A methionine on a helix of the target, coenzyme PQQ synthesis protein D (PqqD) from Eubacteriales, offers a greasy patch among charged neighbours. The starting nanobody lays its framework and CDR2 along this helix, while CDR3 reaches toward an acidic loop. All structures and changes in binding described here come from computation, with nothing measured.

Target sequence: MNDNSKVKLVINLDVTDLDGEKVMIDFSTGNYFLLKGAANEIWDYIQEPIIVQDILKRLMMVYDVSEDVCRESTYAFLTQLEGYKFISLE

Starting nanobody: QVKLQESGGGLVQPGGSLRLSCASSVPISSLLAMGWYRQAPGKQRELVAGISNKGRTVYADSVKGRFTISRDDAKNTVFLQMNSLTTEDTAVYYCNAIERGRRYNDYYWGQGTQVTVSS

The predicted pose of the binder on its target:
């Protein structure tokens, strides 16, 4: 994965709001996933195909972090989503 | 609710300039950030430029050096100066504002203003 990778959702998850945080339900596995903080923004951004660099730019508008810190955290989260088979990285 | 009103779009020749304005119904000093997105026919909406409440700016690589985002807190307005326009800049331009929410941030969008670059 690099900043030019294209992120696409490959699964249709049900998302609900629980106490102001998003909960994703994967009915095929019965698992629940709670989104906290910046993960909520990233989840909203990836609802349509998007390049990783654009995710970083959007996050840096609202979070006072360096690009390197933003990249590291975003890569970690997207890698987790890929591991669950929720996204593809091209 | 934050209401956003774009203005300044129109028809311009290649190499020309336009200045977009986005007026906010709330003090822009109370917002985390404002920005401009665009959507060309058959394409997805993409970030063009953004400016935070601390003055940090971000730009799409395709517009760096040609476009400048700025803010005027006294007028509750954000501007996008667009220079050296090409036909590839033709799109509907949307103003965006981001407000701090209780647990995650809220995003607001204007209705858009058309920019057409054509000979």
């Amino acid at each position: 994965m690099n900043d030019n990778s294209k992120v696409k959702l490959v699964i249709n998850l049900d998302v609900t709001d629980l106490d102001g945080e998003k909960v994703m339900i994967d009915f095929s596995t019965g698992n629940y996933f709670l989104l906290k903080g910046a993960a909520n923004e990233i989840w909203d951004y990836i609802q349509e195909p998007i390049i990783v660099q654009d995710i970083l730019k959007r996050l840096m508008m609202v979070y006072d972090v360096s690009e390197d810190v933003c990249r590291e955290s975003t890569y970690a989260f997207l890698t987790q989503l890929e591991g669950y088979k929720f996204i593809s990285l091209e | 609710q934050v209401k956003l009103q774009e203005s300044g779009g129109g028809l311009v020749q290649p190499g020309g300039s336009l200045r977009l304005s986005c007026a906010s119904s709330v003090p822009i000093s109370s917002l985390l950030a404002m920005g401009w997105y665009r959507q060309a026919p058959g394409k997805q909406r993409e970030l063009v430029a953004g400016i935070s409440n601390k003055g940090r700016t971000v730009y799409a690589d395709s517009v760096k050096g040609r476009f400048t985002i700025s803010r005027d807190d006294a007028k509750n307005t954000v501007f996008l100066q667009m220079n050296s326009l090409t036909t590839e800049d033709t799109a509907v331009y949307y103003c965006n504002a981001i407000e701090r929410g209780r647990r995650y941030n809220d995003y607001y969008w204007g209705q858009g203003t058309q920019v057409t670059v054509s000979s």

Residues are numbered sequentially along each chain, without an antibody numbering scheme. Each step edits the incumbent, the best design so far, and is judged against it.

Is Tyr104 to Arg, in the binder's CDR3, bad news for binding? No, it is predicted to be good news. The tyrosine rests against target Asn40, whereas the arginine lies against target Gly20 and forms a salt bridge with Asp17. Nearby, binder Arg102 gains a salt bridge to target Asp19 and binder Tyr107 a hydrogen bond to target Glu41, though binder Arg103 loses its bond to the Asp19 backbone. A positive charge seems to suit this acidic patch, even with target Lys22 close by. Arg104 is carried forward.

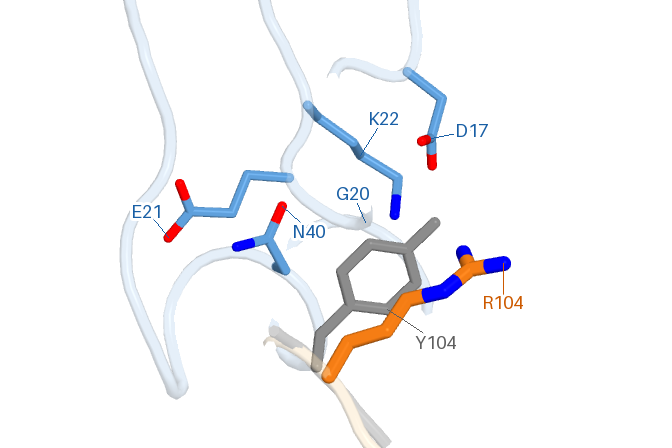
Tyr104 to Arg, with the old side chain in gray, the new one in orange, and target Asp17, Gly20, Glu21, Lys22 and Asn40 in blue. Only one of the repeated predictions is pictured each time, with dashes for its possible hydrogen bonds; the discussion ignores those that don't recur across predictions.

Any binding penalty from Gly50 to Thr, in CDR2? Yes, a large predicted penalty. The glycine just grazes target Met61, and with threonine the binder has no convincing placement on the target. Glycine has no side chain, so it may be leaving room that the methionine needs. The incumbent stays.

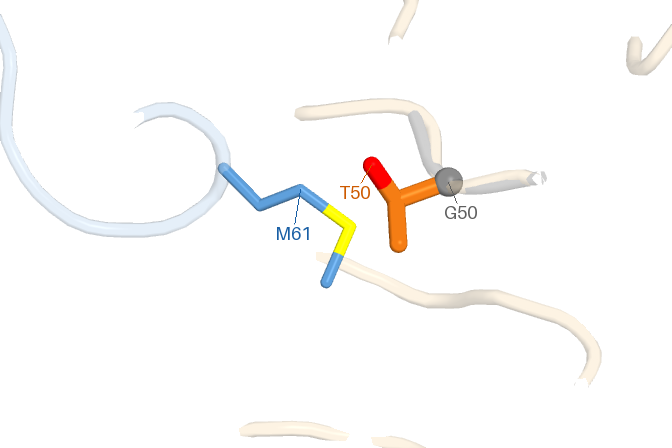
Gly50 to Thr, laid onto the earlier design's pose, beside target Met61.

Can I order Met34 to Thr, in CDR1, without worrying about losing binding? Yes, predicted binding holds steady. The methionine has no consistent contact with the target, and the smaller threonine only brushes target Met61. Binder Lys54 also comes to rest against target Asp64, but no advantage follows, and the incumbent keeps Met34.

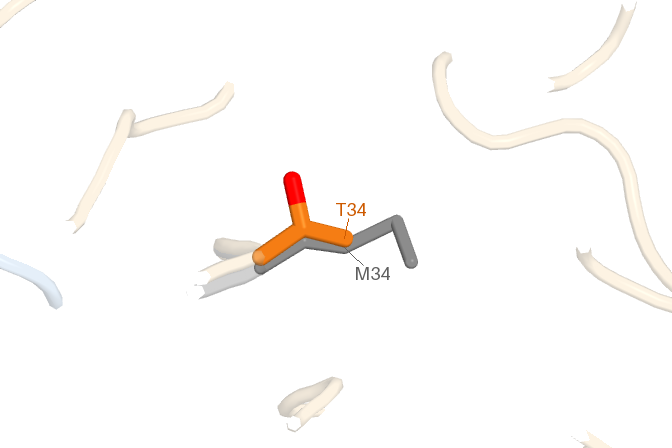
Met34 to Thr, with no target residue near enough to draw.

Would Ile98 to Leu, in CDR3, be bad news for the binder? Yes, very bad news in the prediction. The isoleucine sits against target Val62, and the leucine variant finds no reliable binding pose. The two side chains match in size and are both hydrophobic, but they branch at different carbons, which suggests that shape matters here. Ile98 stays.

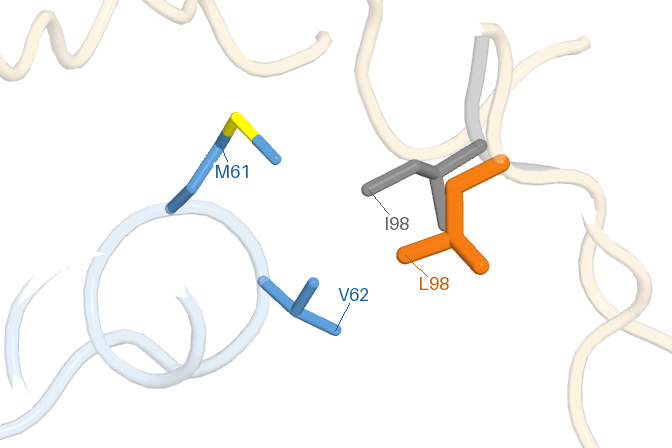
Ile98 to Leu, near target Met61 and Val62.

Does Ile98 to Ser carry a binding penalty? Yes, the computed penalty is heavy. The isoleucine's contact with target Val62 gives way to a complex that cannot be modelled with confidence. Serine is short and polar, and probably leaves the valine without a hydrophobic partner. The edit is dropped.

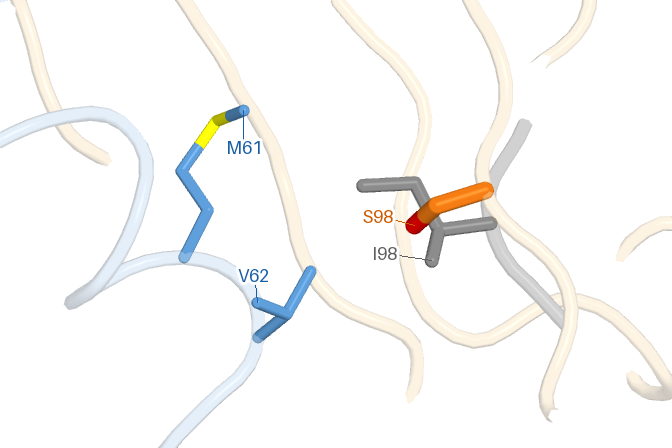
Ile98 to Ser, near target Met61 and Val62.

Can I make Tyr59 to Lys, in CDR2, without giving up binding? Yes, binding is expected to stay level. Tyrosine and lysine both hydrogen-bond to target Lys57 through their backbone, which the edit leaves intact. That likely explains why trading an aromatic ring for a positive charge matters so little. The incumbent is unchanged.

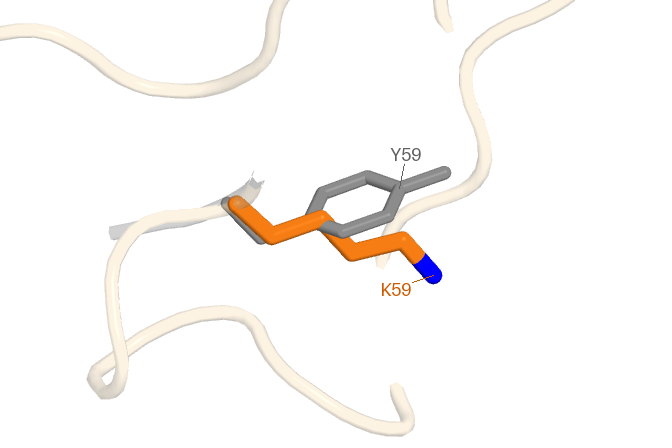
Tyr59 to Lys, with no target residue within drawing range.

Is Gly50 to Leu bad news for binding? Yes, modelled binding is far worse. Where glycine lightly touches target Met61, leucine leaves the binder without a credible pose. A hydrophobic side chain might seem a natural partner for methionine, but there is apparently no space for it. Gly50 remains.

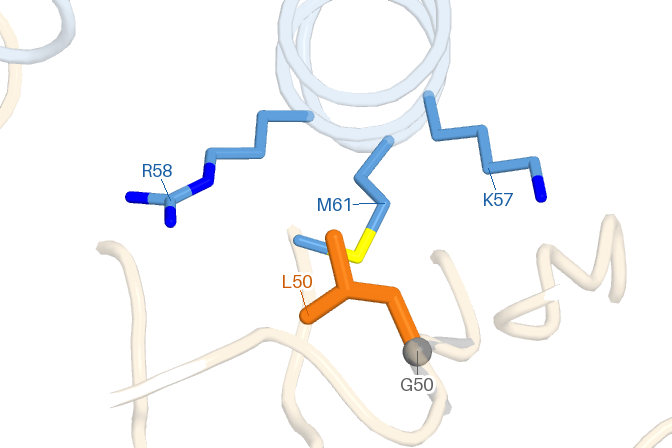
Gly50 to Leu, laid onto the earlier design's pose, with target Lys57, Arg58 and Met61.

Any penalty from Arg102 to Lys, in CDR3? None is predicted, and no bonus either. The arginine forms a salt bridge with target Asp19, while the lysine keeps the charge but makes no lasting contact. This particular bridge therefore looks dispensable. With nothing gained, the incumbent keeps Arg102.

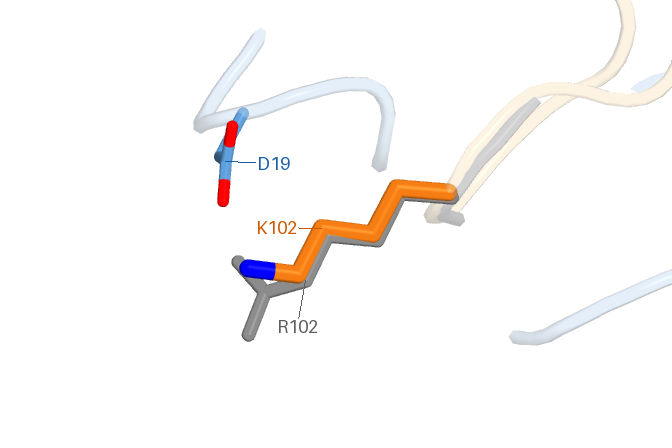
Arg102 to Lys, near target Asp19.

Can I order Tyr59 to Asp and expect to keep binding? Yes, the prediction hardly moves. Like tyrosine, aspartate holds the backbone hydrogen bond to target Lys57. Aromatic, positive and negative side chains all fare alike, so this position seems to contribute through its main chain. Tyr59 is kept.

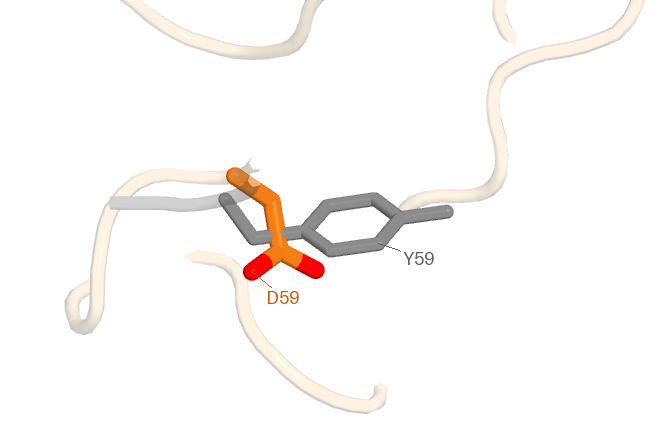
Tyr59 to Asp, with no target residue close enough to show.

Does Leu32 to Ala, in CDR1, spell bad news for binding? No, the predicted news is neither good nor bad. The leucine skims target Met61 and Val62, and the alanine skims just Met61. Meanwhile, binder Arg100 gains a hydrogen bond to the backbone of target Val62. Either the leucine adds little or the new bond makes up for it. The incumbent stands.

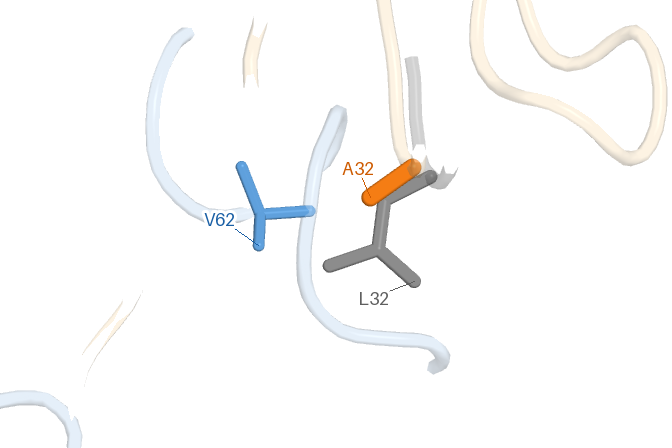
Leu32 to Ala, beside target Val62.

Is there a binding penalty for Gly50 to Tyr? Yes, a severe one is predicted. The glycine's faint touch on target Met61 is replaced by a bulky ring, and no trustworthy pose emerges. Threonine, leucine and tyrosine differ widely in chemistry yet fare equally badly, which points to crowding as the shared cause. The glycine stays.

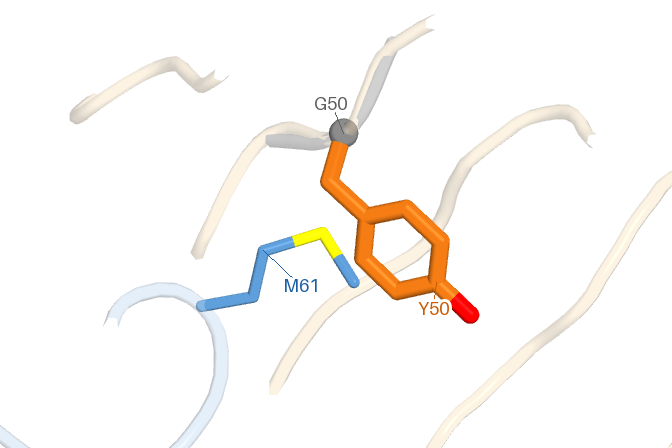
Gly50 to Tyr, laid onto the earlier design's pose, beside target Met61.

Can I try Arg103 to Asn, in CDR3, without losing binding? Yes, computed binding stays about the same. The arginine lies along target Asp19, Gly20 and Glu21, forming salt bridges with the acids but also approaching the like charge of target Lys36. Asparagine still lies against Asp19 and Gly20, and hydrogen-bonds to the Asp19 backbone. That bond and relief from repulsion may offset the lost bridges. Arg103 remains in the incumbent.

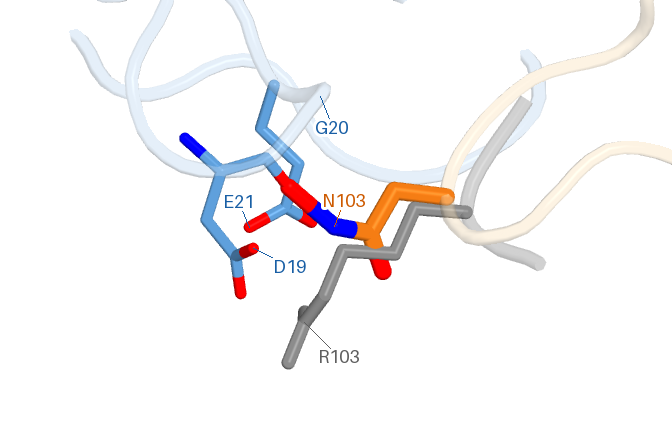
Arg103 to Asn, with target Asp19, Gly20 and Glu21.

Is Ile98 to Met bad news for the binder? Yes, predicted binding falls sharply. Isoleucine nestles against target Val62, but the methionine variant has no dependable pose. Methionine is hydrophobic, though longer, unbranched and more flexible. Together with leucine and serine, it suggests that the spot needs isoleucine's compact shape, branched near the backbone. The edit is discarded.

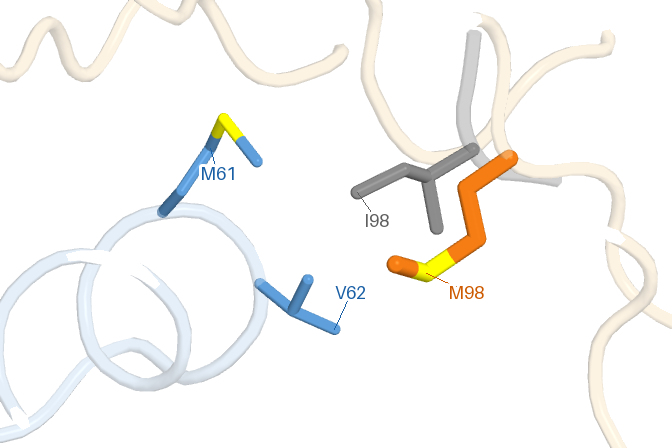
Ile98 to Met, near target Met61 and Val62.

Any binding penalty from Arg104 to Ile? Yes, a steep penalty in the model. The arginine pairs with target Asp17 and rests on Gly20, whereas the isoleucine variant cannot be placed with confidence. A short, branched hydrocarbon probably has neither the reach nor the polarity for this patch. Lost charge is unlikely to be the whole story, since the original tyrosine is neutral and still gives a pose. Arg104 stays.

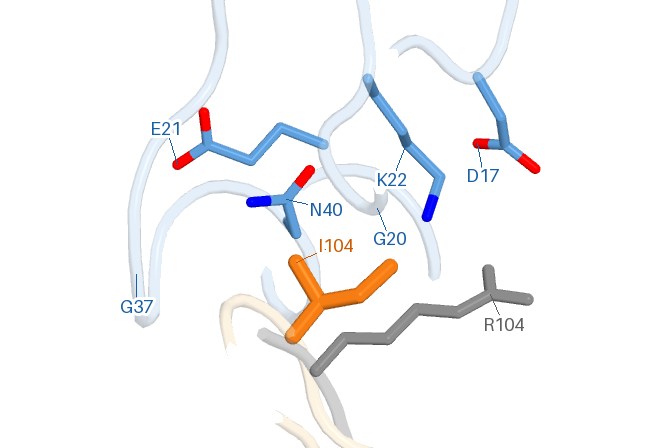
Arg104 to Ile, among target Asp17, Gly20, Glu21, Lys22, Gly37 and Asn40.

Can I order Arg104 to Lys without risking binding? Yes, binding is predicted to hold. Lysine keeps the contact with target Gly20, but shows neither the salt bridge to Asp17 nor the close approach to Lys22. Elsewhere, binder Gln44 settles against target Pro49. A long, positive side chain thus seems sufficient, even without that specific bridge. The incumbent retains arginine.

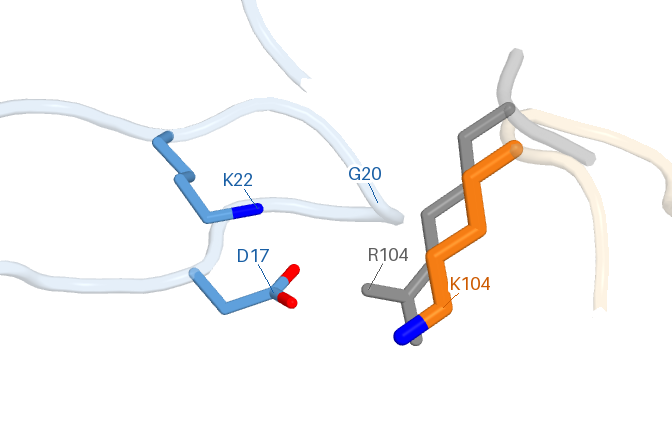
Arg104 to Lys, with target Asp17, Gly20 and Lys22.

Would Ser52 to Thr, in CDR2, be bad news for binding? No, the prediction brings good news. Serine only grazes target Met61, while threonine presses against it. The added methyl group plausibly fills a small gap beside the methionine. The gain comes even though binder Arg56 loses a hydrogen bond to the backbone of target Val65 and binder Arg102 loses its salt bridge to target Asp19. Thr52 joins Arg104 in the incumbent.

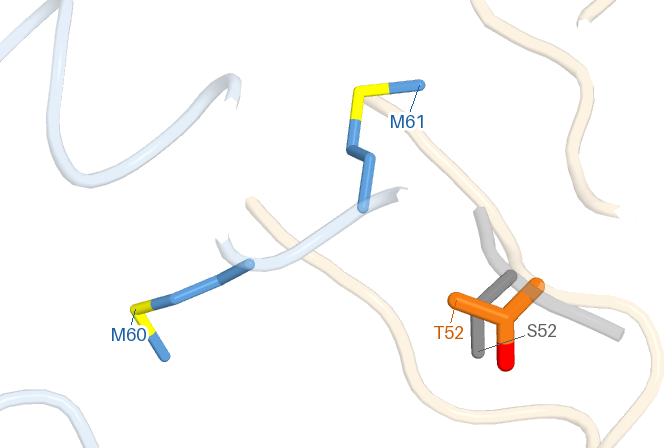
Ser52 to Thr, beside target Met60 and Met61.

Does Arg104 to Asp bring a binding penalty? Yes, a large one is computed. The arginine forms a salt bridge with target Asp17, and with aspartate no convincing complex is found. A short, negative side chain is likely repelled by the acidic patch, and the nearby target Lys22 does not appear to compensate. The incumbent is unchanged.

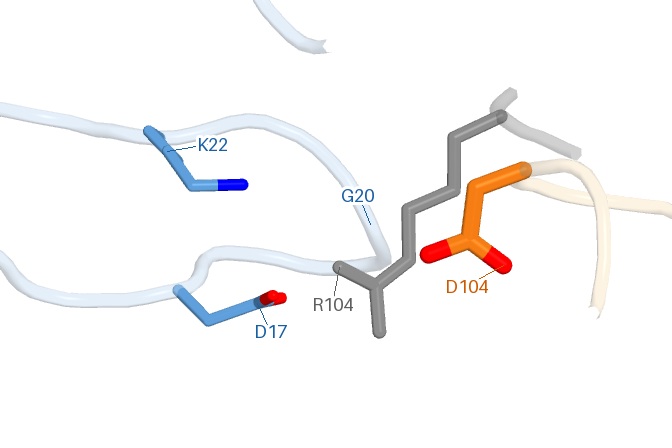
Arg104 to Asp, laid onto the earlier design's pose, with target Asp17, Gly20 and Lys22.

Can I order Met34 to Thr, now alongside Thr52, without losing binding? Yes, predicted binding improves. Methionine and threonine both make only a glancing contact with target Met61. Elsewhere, the backbone of binder Asp61 gains a hydrogen bond to target Gln53, and binder Asn105 loses one to target Glu41. These contacts do not clearly explain the gain. The same edit is neutral with Ser52, so its effect may depend on the surrounding sequence. Thr34 is carried forward.

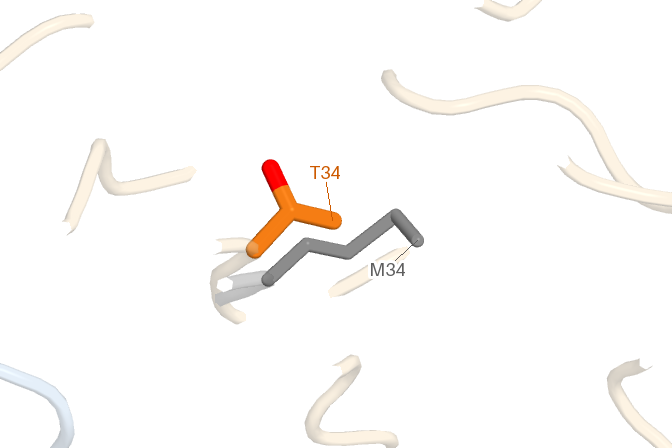
Met34 to Thr, with no target residue near enough to appear.

The best design overall combines Tyr104 to Arg, Ser52 to Thr and Met34 to Thr. Its predicted binding is far better than that of the starting nanobody, although the modelled interface is only moderately certain.

Final nanobody: QVKLQESGGGLVQPGGSLRLSCASSVPISSLLATGWYRQAPGKQRELVAGITNKGRTVYADSVKGRFTISRDDAKNTVFLQMNSLTTEDTAVYYCNAIERGRRRNDYYWGQGTQVTVSS

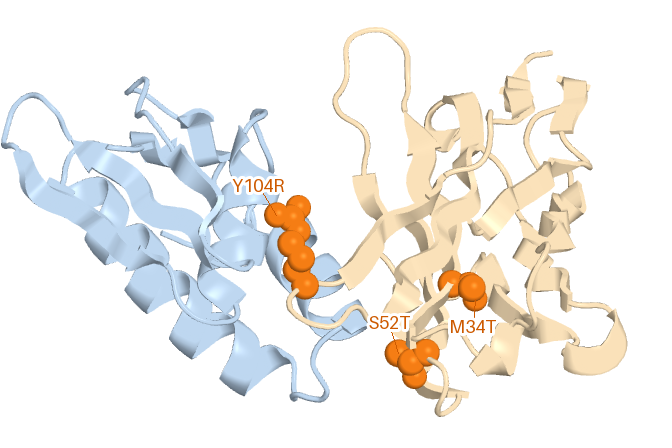
The whole final complex, with the target in pale blue, the binder in pale orange and the side chains that differ from the start as orange spheres.

For this target, the predictions favor a close hydrophobic fit around its Met61 and Val62. In the final model, binder Leu47 and Val58 cover Met61, while binder Ile98 and Leu32 meet Val62. Keep isoleucine at binder position 98, where leucine, methionine and serine all do badly, and keep glycine at 50, where every side chain tried is costly. Threonine is favored at 52, and at 34 once Thr52 is present.

Polar contacts surround this core. Binder Arg56 pairs with target Asp64 and bonds to the backbone of Met60 and Tyr63. Binder Asp61 engages target Lys57 and Gln53, and binder Tyr37 and the Arg45 backbone meet target Arg58. These binder positions are never edited, so their preferences remain untested.

Toward the target's acidic patch, the predictions favor a long, positive side chain at binder position 104, either arginine or lysine, and argue against isoleucine or aspartate. That advice rests on the edits, since neither Arg104 nor Thr52 stands out among the final model's contacts. Binder positions 32, 59, 102 and 103 tolerate the replacements tried, so they look like the safer places to vary while preserving the fit around target Met61 and Val62.